# Antibody variants against a Bacteroidales helix-turn-helix domain protein

Target, a helix-turn-helix domain protein from Bacteroidales: MKSPIELYVSKKAKEHRLAKGWSLRYLADCMNVSHTFIKNIEDPESDKAYNLDHINMLAKVFECKISDLLPTYPLD

Starting antibody Fv, numbered sequentially along each chain: VH: QVQLVQSGAEVKKPGASVKVSCKASGYTFTRFNINWVRQAPGQGLEWMGEINLVLDRIYYDEKFQGRVTMTRDTSISTAYMELSRLRSDDTAVYYCARPYRPPDRALYYWGQGTTVTVSS VL: DIQMTQSPSFLSASVGDRVTITCRASQSIDNFLAWYQQKPEKAPKRLIYKATTLSSGVPSRFSGSGSGTEFTLTISSLQPEDFATYYCQQYEGGLRTFGQGTKLEIK

The predicted pose of the binder on its target:
Amino acid sequence: MKSPIELYVSKKAKEHRLAKGWSLRYLADCMNVSHTFIKNIEDPESDKAYNLDHINMLAKVFECKISDLLPTYPLD
Amino acid sequence: QVQLVQSGAEVKKPGASVKVSCKASGYTFTRFNINWVRQAPGQGLEWMGEINLVLDRIYYDEKFQGRVTMTRDTSISTAYMELSRLRSDDTAVYYCARPYRPPDRALYYWGQGTTVTVSS
Amino acid sequence: DIQMTQSPSFLSASVGDRVTITCRASQSIDNFLAWYQQKPEKAPKRLIYKATTLSSGVPSRFSGSGSGTEFTLTISSLQPEDFATYYCQQYEGGLRTFGQGTKLEIK
């Protein structure tokens, strides 16, 4: 199971991907990871989550702030 | 008004290299990837690759891997495609193209094309 | 790599005809499929993107359908200006692939 902050980041990244009109495979290609890796992270029932290096790369790829992918305040 | 203006026609001998330029105007150059597409006489369209103009990320079609280099000069809003070790079957019109705007990633704006003729 | 197979390669038709061009992908590309029209000595013009969405300024006689692996471009009533070569392109991942093209000629 993903933690609440892991779910938050997965959801925010998915929102950015969809706003760009990108497939799972396109984002995976941009990040040099497998398409299955992105698919699992976007599945709320999976324990797969983005790590800090992935979040940094997501911000580069989406051309957004790292803080756009993170909650402003801690989660319970 | 988005424009992609390409360099002029080239005549090359086999074994040489060619570098085609694509100068962009009417938009923020670094916000959109540039794609390169070629078309041999009487033949179909063939995608060659895509360059991200900010990140070090380039996709080449397998067919051109090792012979094609895509670069850019952001100071003059210009993308380049260089094809080396030219063969007669590299004779084609070469296009640059970019997508419309998110979420529409399909190619929409095209350069006028650059004719490259490879002959002995 | 995703292969795109277009059929037919050549089509002869009359003004007013309904024509259909098919594109098949070697694996699912969801709806990441575009259709292009190209006239001699011109750059391609985009007709359709996202498999079914008509580009601005393209006549409503053009329509696209399909998802996954099978896609169709339909011209409901062929006009003289529609005689051209038509290409599909998949753009799902970082690589893009054109179909080999369909040349549409006047009968």

Every structure and outcome here is a computed prediction, and no binding has been measured.

## Variant 1

Q: How does heavy-chain P103D / light-chain E92D compare with the start?

A: It comes out ahead in the prediction and becomes the current lead. In CDR-L3, the shorter Asp92 keeps glutamate's salt bridge to target Arg25 and backbone hydrogen bond to target Ser23, and adds a side-chain bond to that serine. In CDR-H3, Asp103 only grazes the target, as proline did, while neighboring Pro102 loses its packing against target Lys20. Neither mutation can be credited alone.

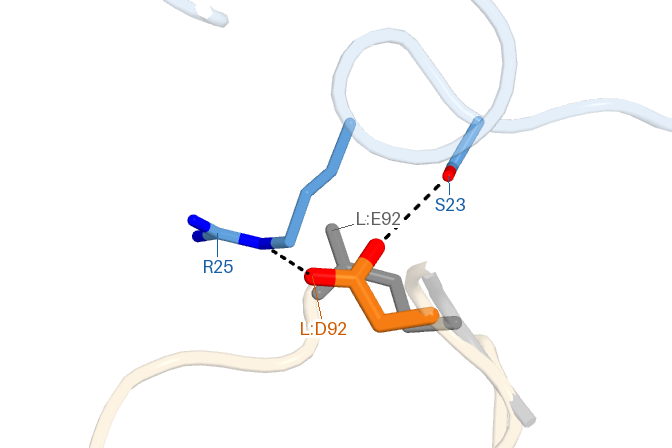
Light-chain E92D, with the old side chain in gray, the new one in orange, and target Ser23 and Arg25 in blue. Each close-up shows one of several predicted models, with close polar atoms joined by dashes; the description keeps to bonds found in a majority of the models.

## Variant 2

Q: What does heavy-chain N52H/R105G do?

A: The pair falls far behind, with no reliable placement on the target. Heavy-chain Asn52 only brushes target Glu63 in the current lead, but heavy-chain Arg105 rests against target Trp22 and Tyr26. Glycine has no side chain to offer these rings, a plausible cost, though the histidine may also contribute.

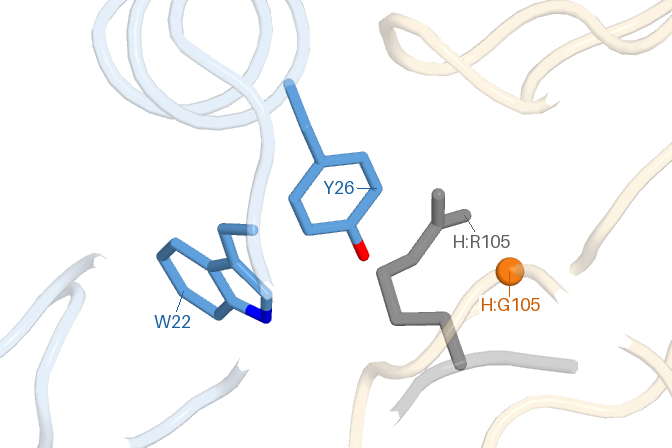
Heavy-chain R105G with target Trp22 and Tyr26.

## Variant 3

Q: How does light-chain F32D/D92L fare?

A: It comes out far behind, and its binding position is uncertain. Light-chain Phe32, in CDR-L1, lies against target Trp22 and Ser23, where a small acid probably replaces the ring poorly. Leucine cannot reproduce the side-chain bonds from light-chain Asp92 to target Ser23 and Arg25. Either change could be responsible.

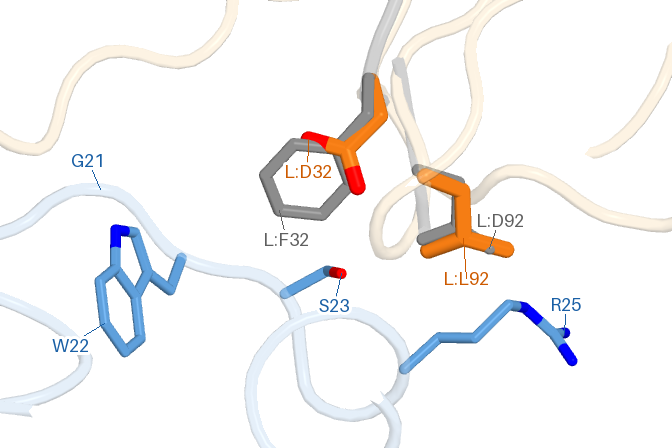
Light-chain F32D/D92L laid onto the earlier pose, with target Gly21, Trp22, Ser23 and Arg25.

## Variant 4

Q: What follows from heavy-chain L53K in CDR-H2?

A: The prediction puts it ahead, making it the current lead. Neither side chain touches the target steadily here, so the benefit may be indirect. Heavy-chain Asp103 gains packing and a salt bridge with target Lys20, and heavy-chain Arg57 trades contact with target Cys30 for a hydrogen bond to the target's Asp29 backbone. Meanwhile, heavy-chain Asn33 and Glu50 lose their hydrogen bonds to target Tyr26.

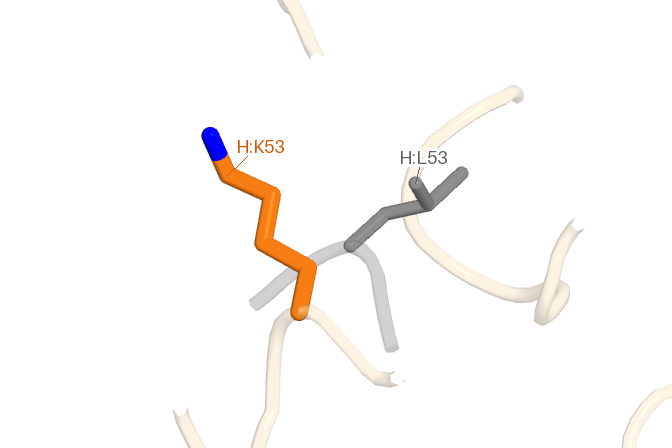
Heavy-chain L53K, with the old binder laid onto the new pose and no target residue close enough to draw.

## Variant 5

Q: Where does light-chain D92Y land?

A: It lands far behind, without a dependable model of the complex. Light-chain Asp92 bonds to target Ser23, Arg25 and the Tyr26 backbone. Tyrosine is bulky and uncharged, so this single mutation suggests that the site prefers a compact acid.

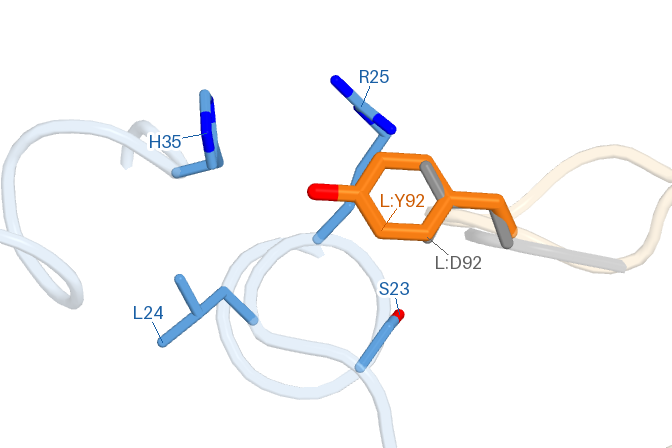
Light-chain D92Y laid onto the earlier pose, with target Ser23, Leu24, Arg25 and His35.

## Variant 6

Q: What is the effect of light-chain S28G?

A: It comes out about level, and the current lead stays. Serine and glycine both merely skim target Arg25, suggesting that this CDR-L1 side chain contributes little.

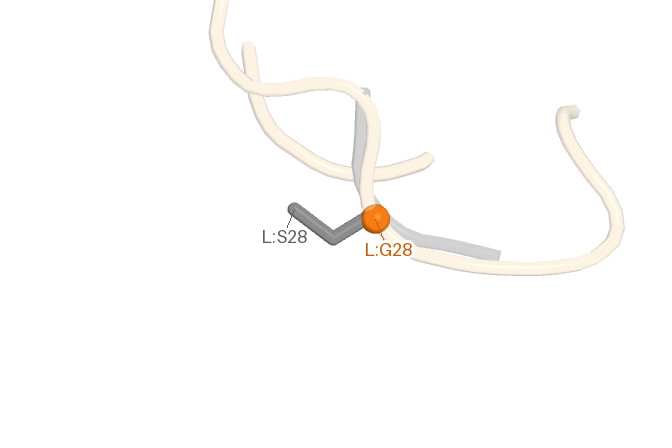
Light-chain S28G, with no target residue close enough to draw.

## Variant 7

Q: How does heavy-chain R105M compare?

A: Methionine finishes far behind in the prediction. It retains arginine's contact with target Tyr26 but loses Trp22. Light-chain Asp92 also loses its backbone hydrogen bonds to target Ser23 and Tyr26, although heavy-chain Arg57 regains target Cys30. The disturbance appears to spread to the light chain.

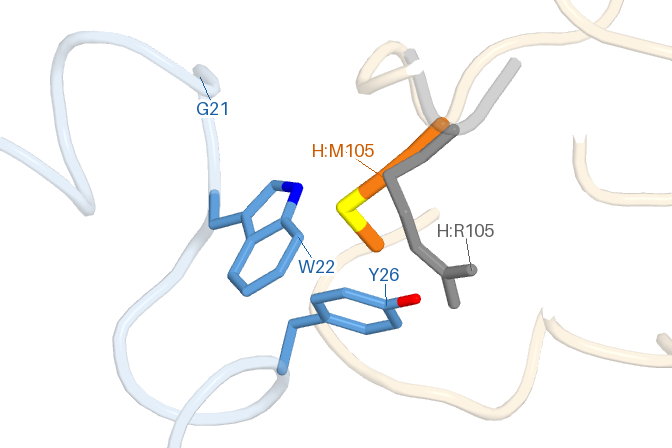
Heavy-chain R105M with target Gly21, Trp22 and Tyr26.

## Variant 8

Q: What about heavy-chain R105L?

A: Leucine comes out behind. Like arginine, it lies against target Trp22 and Tyr26, but the backbone bond between light-chain Asp92 and target Tyr26 disappears. Hydrophobic contact alone seems an incomplete substitute.

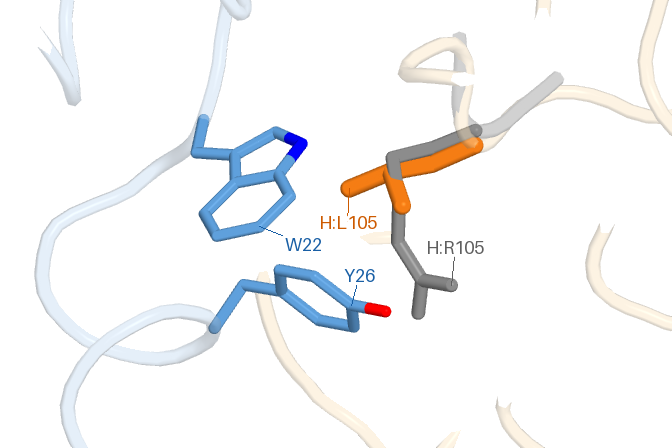
Heavy-chain R105L with target Trp22 and Tyr26.

## Variant 9

Q: How does heavy-chain R105H fare?

A: It trails far behind. Histidine also keeps contact with target Trp22 and Tyr26, and the same light-chain backbone bond is lost. Arginine's length and positive charge may suit these aromatic rings, but the contacts do not explain why histidine costs more than leucine.

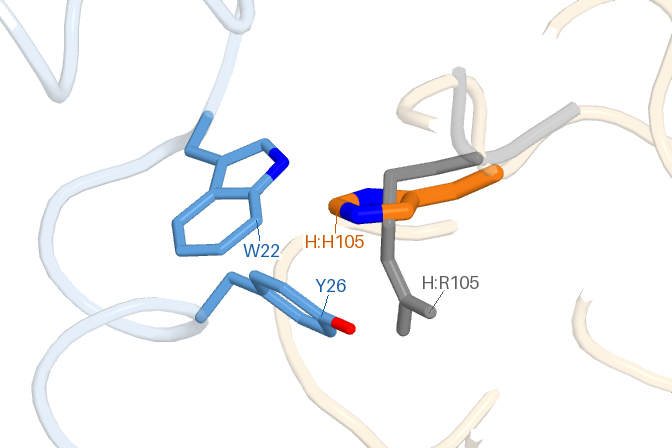
Heavy-chain R105H with target Trp22 and Tyr26.

## Variant 10

Q: What happens with heavy-chain N33F in CDR-H1?

A: The prediction places it far behind. Both residues only brush target Tyr26, but heavy-chain Asp103 loses its salt bridge to target Lys20 and backbone bond to target Trp22, along with its proximity to target Glu63. The larger ring may displace CDR-H3.

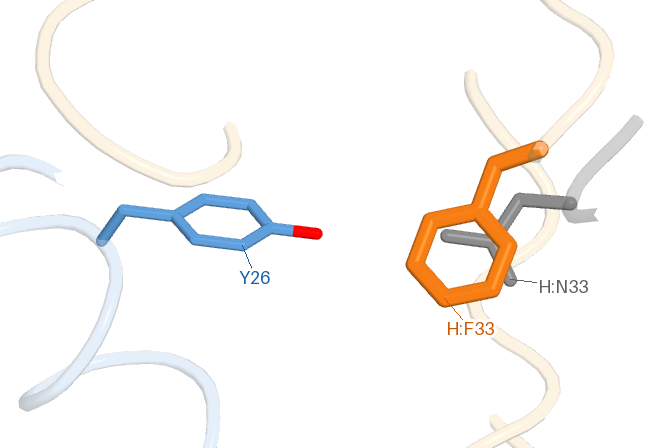
Heavy-chain N33F with target Tyr26.

## Variant 11

Q: Where does heavy-chain V54E finish?

A: It comes out far behind. Valine offers a neutral surface to target Glu63. Glutamate keeps that contact but brings two negative charges together, so repulsion is the likely cause, even though heavy-chain Asp103 no longer sits near the same target acid.

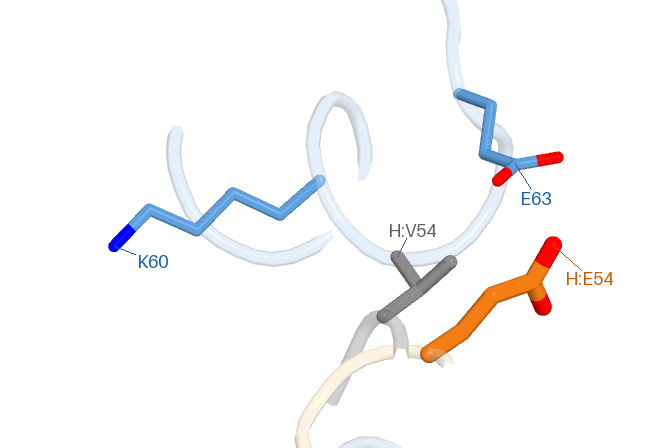
Heavy-chain V54E with target Lys60 and Glu63.

## Variant 12

Q: What does heavy-chain Y59R do?

A: It comes out ahead and becomes the current lead. Tyrosine rests against target Asp29 and hydrogen-bonds to the Asp29 and Cys30 backbones. Arginine gives up the Cys30 bond but adds a salt bridge to Asp29 and a hydrogen bond to target Asn32, probably a better match for this acidic, polar patch.

Elsewhere, heavy-chain Arg57 regains target Cys30. The light chain gains a backbone bond from Ser28 to target Arg25 and loses one from Gly94 to target Asp29.

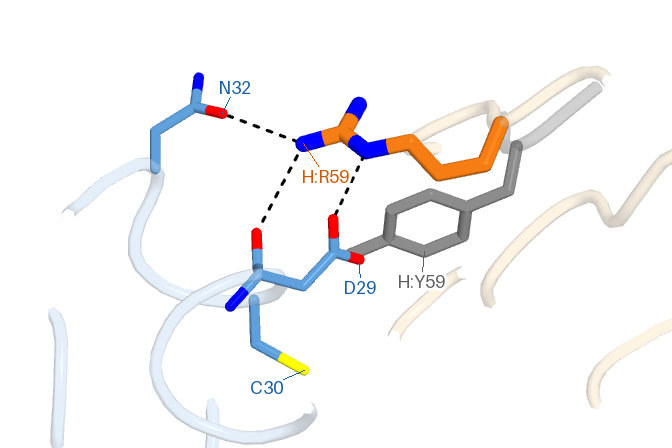
Heavy-chain Y59R with target Asp29, Cys30 and Asn32.

## Variant 13

Q: How does heavy-chain R59Y/D103A compare?

A: This pair drops far behind. Heavy-chain Tyr59 still touches target Asp29 but lacks arginine's polar bonds. Heavy-chain Ala103 keeps the packing against target Lys20 and the backbone bond to target Trp22, but cannot form a salt bridge. Losing both charge pairs probably matters, in unknown proportions.

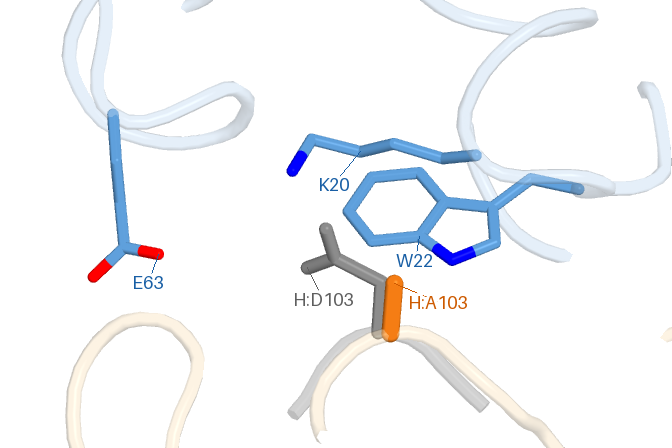
Heavy-chain D103A with target Lys20, Trp22 and Glu63.

## Variant 14

Q: What results from heavy-chain R105Y / light-chain F32L?

A: The variant ends far behind and cannot be placed reliably. It alters both the arginine against target Tyr26 and the phenylalanine against target Trp22 and Ser23. Earlier single mutations make the arginine's loss a suspect, but the two effects are not separated here.

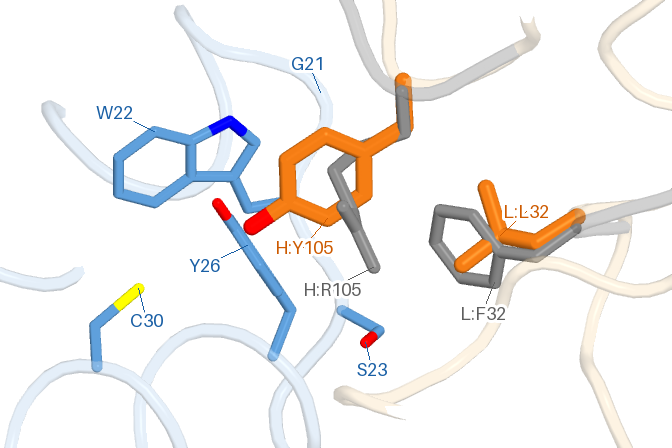
Heavy-chain R105Y / light-chain F32L laid onto the earlier pose, with target Gly21, Trp22, Ser23, Tyr26 and Cys30.

## Variant 15

Q: How does heavy-chain N52F/R59Y fare?

A: It comes out far behind in the prediction. Heavy-chain Asn52 hydrogen-bonds to target Tyr26 in the current lead, whereas phenylalanine only leans against it. Heavy-chain Tyr59 forfeits the salt bridge to target Asp29 and the bond to target Asn32. Added packing, including heavy-chain Leu55 against target Lys60, apparently cannot offset these combined losses.

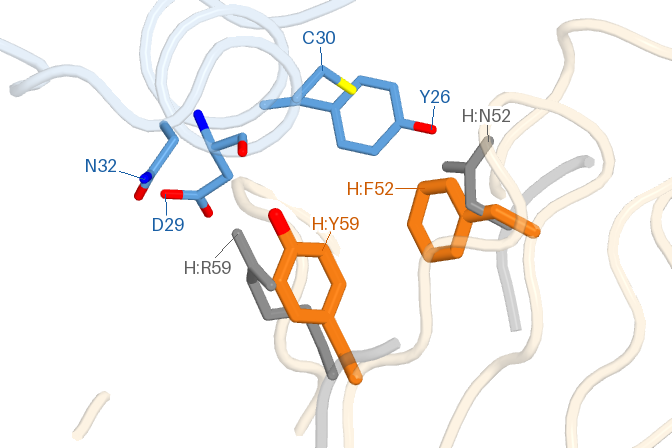
Heavy-chain N52F/R59Y with target Tyr26, Asp29, Cys30 and Asn32.

## Variant 16

Q: What is the effect of heavy-chain K53L/D103P?

A: Restoring these starting residues leaves the variant far behind, with an uncertain binding position. In the current lead, heavy-chain Lys53 now forms a salt bridge with target Glu63, as heavy-chain Asp103 does with target Lys20. Neither replacement is charged, which may explain the joint result.

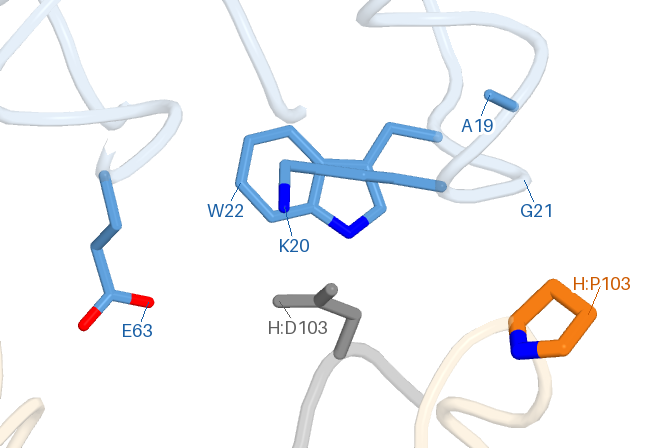
Heavy-chain D103P laid onto the earlier pose, with target Ala19, Lys20, Gly21, Trp22 and Glu63.

## Variant 17

Q: Where does light-chain F32Q land?

A: It finishes roughly level and is not carried forward. Glutamine keeps phenylalanine's contact with target Ser23 but loses Trp22. Heavy-chain Arg59 also loses packing against target Asp29, and light-chain Asp92 its backbone bond to target Ser23. The contacts do not explain why this costs so little, but the aromatic ring seems dispensable.

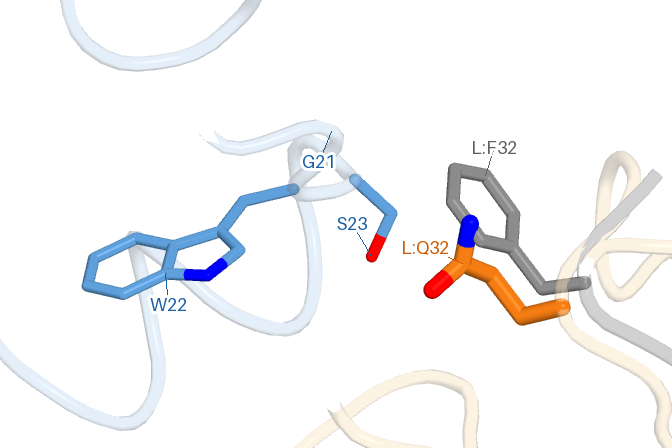
Light-chain F32Q with target Gly21, Trp22 and Ser23.

## What the predictions favor

Variant 12 is the best overall and comes out far ahead of the start in the prediction. It carries heavy-chain L53K/Y59R/P103D and light-chain E92D.

Its sequence: VH: QVQLVQSGAEVKKPGASVKVSCKASGYTFTRFNINWVRQAPGQGLEWMGEINKVLDRIRYDEKFQGRVTMTRDTSISTAYMELSRLRSDDTAVYYCARPYRPDDRALYYWGQGTTVTVSS VL: DIQMTQSPSFLSASVGDRVTITCRASQSIDNFLAWYQQKPEKAPKRLIYKATTLSSGVPSRFSGSGSGTEFTLTISSLQPEDFATYYCQQYDGGLRTFGQGTKLEIK

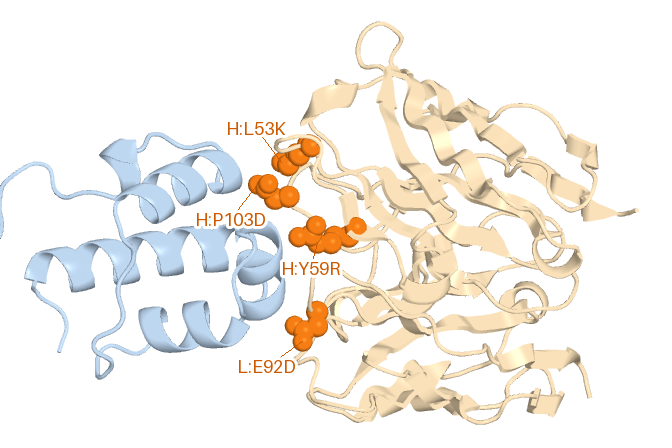
The final complex, with the target in pale blue, the binder in pale orange and side chains that differ from the start as orange spheres.

The predictions favor complementary charges across the interface. Aspartates at light-chain 92 and heavy-chain 103 meet target Arg25 and Lys20, respectively. Arginines at heavy-chain 57 and 59 pair with target Asp29, and lysine at heavy-chain 53 pairs with target Glu63.

Target Tyr26 is best served by arginine at heavy-chain 105, which beats every replacement tried, and it also takes a hydrogen bond from heavy-chain Asn52. Hydrophobic heavy-chain Val54 and Leu55 cover target Val61 and Met57. There is some freedom in the light chain, which tolerates glycine at 28 or glutamine at 32.

The changes to avoid are replacing heavy-chain Arg105, exchanging the acid at light-chain 92 for a bulky neutral residue, putting a large ring at heavy-chain 33, placing an acid at heavy-chain 54, and stripping away the heavy chain's salt bridges.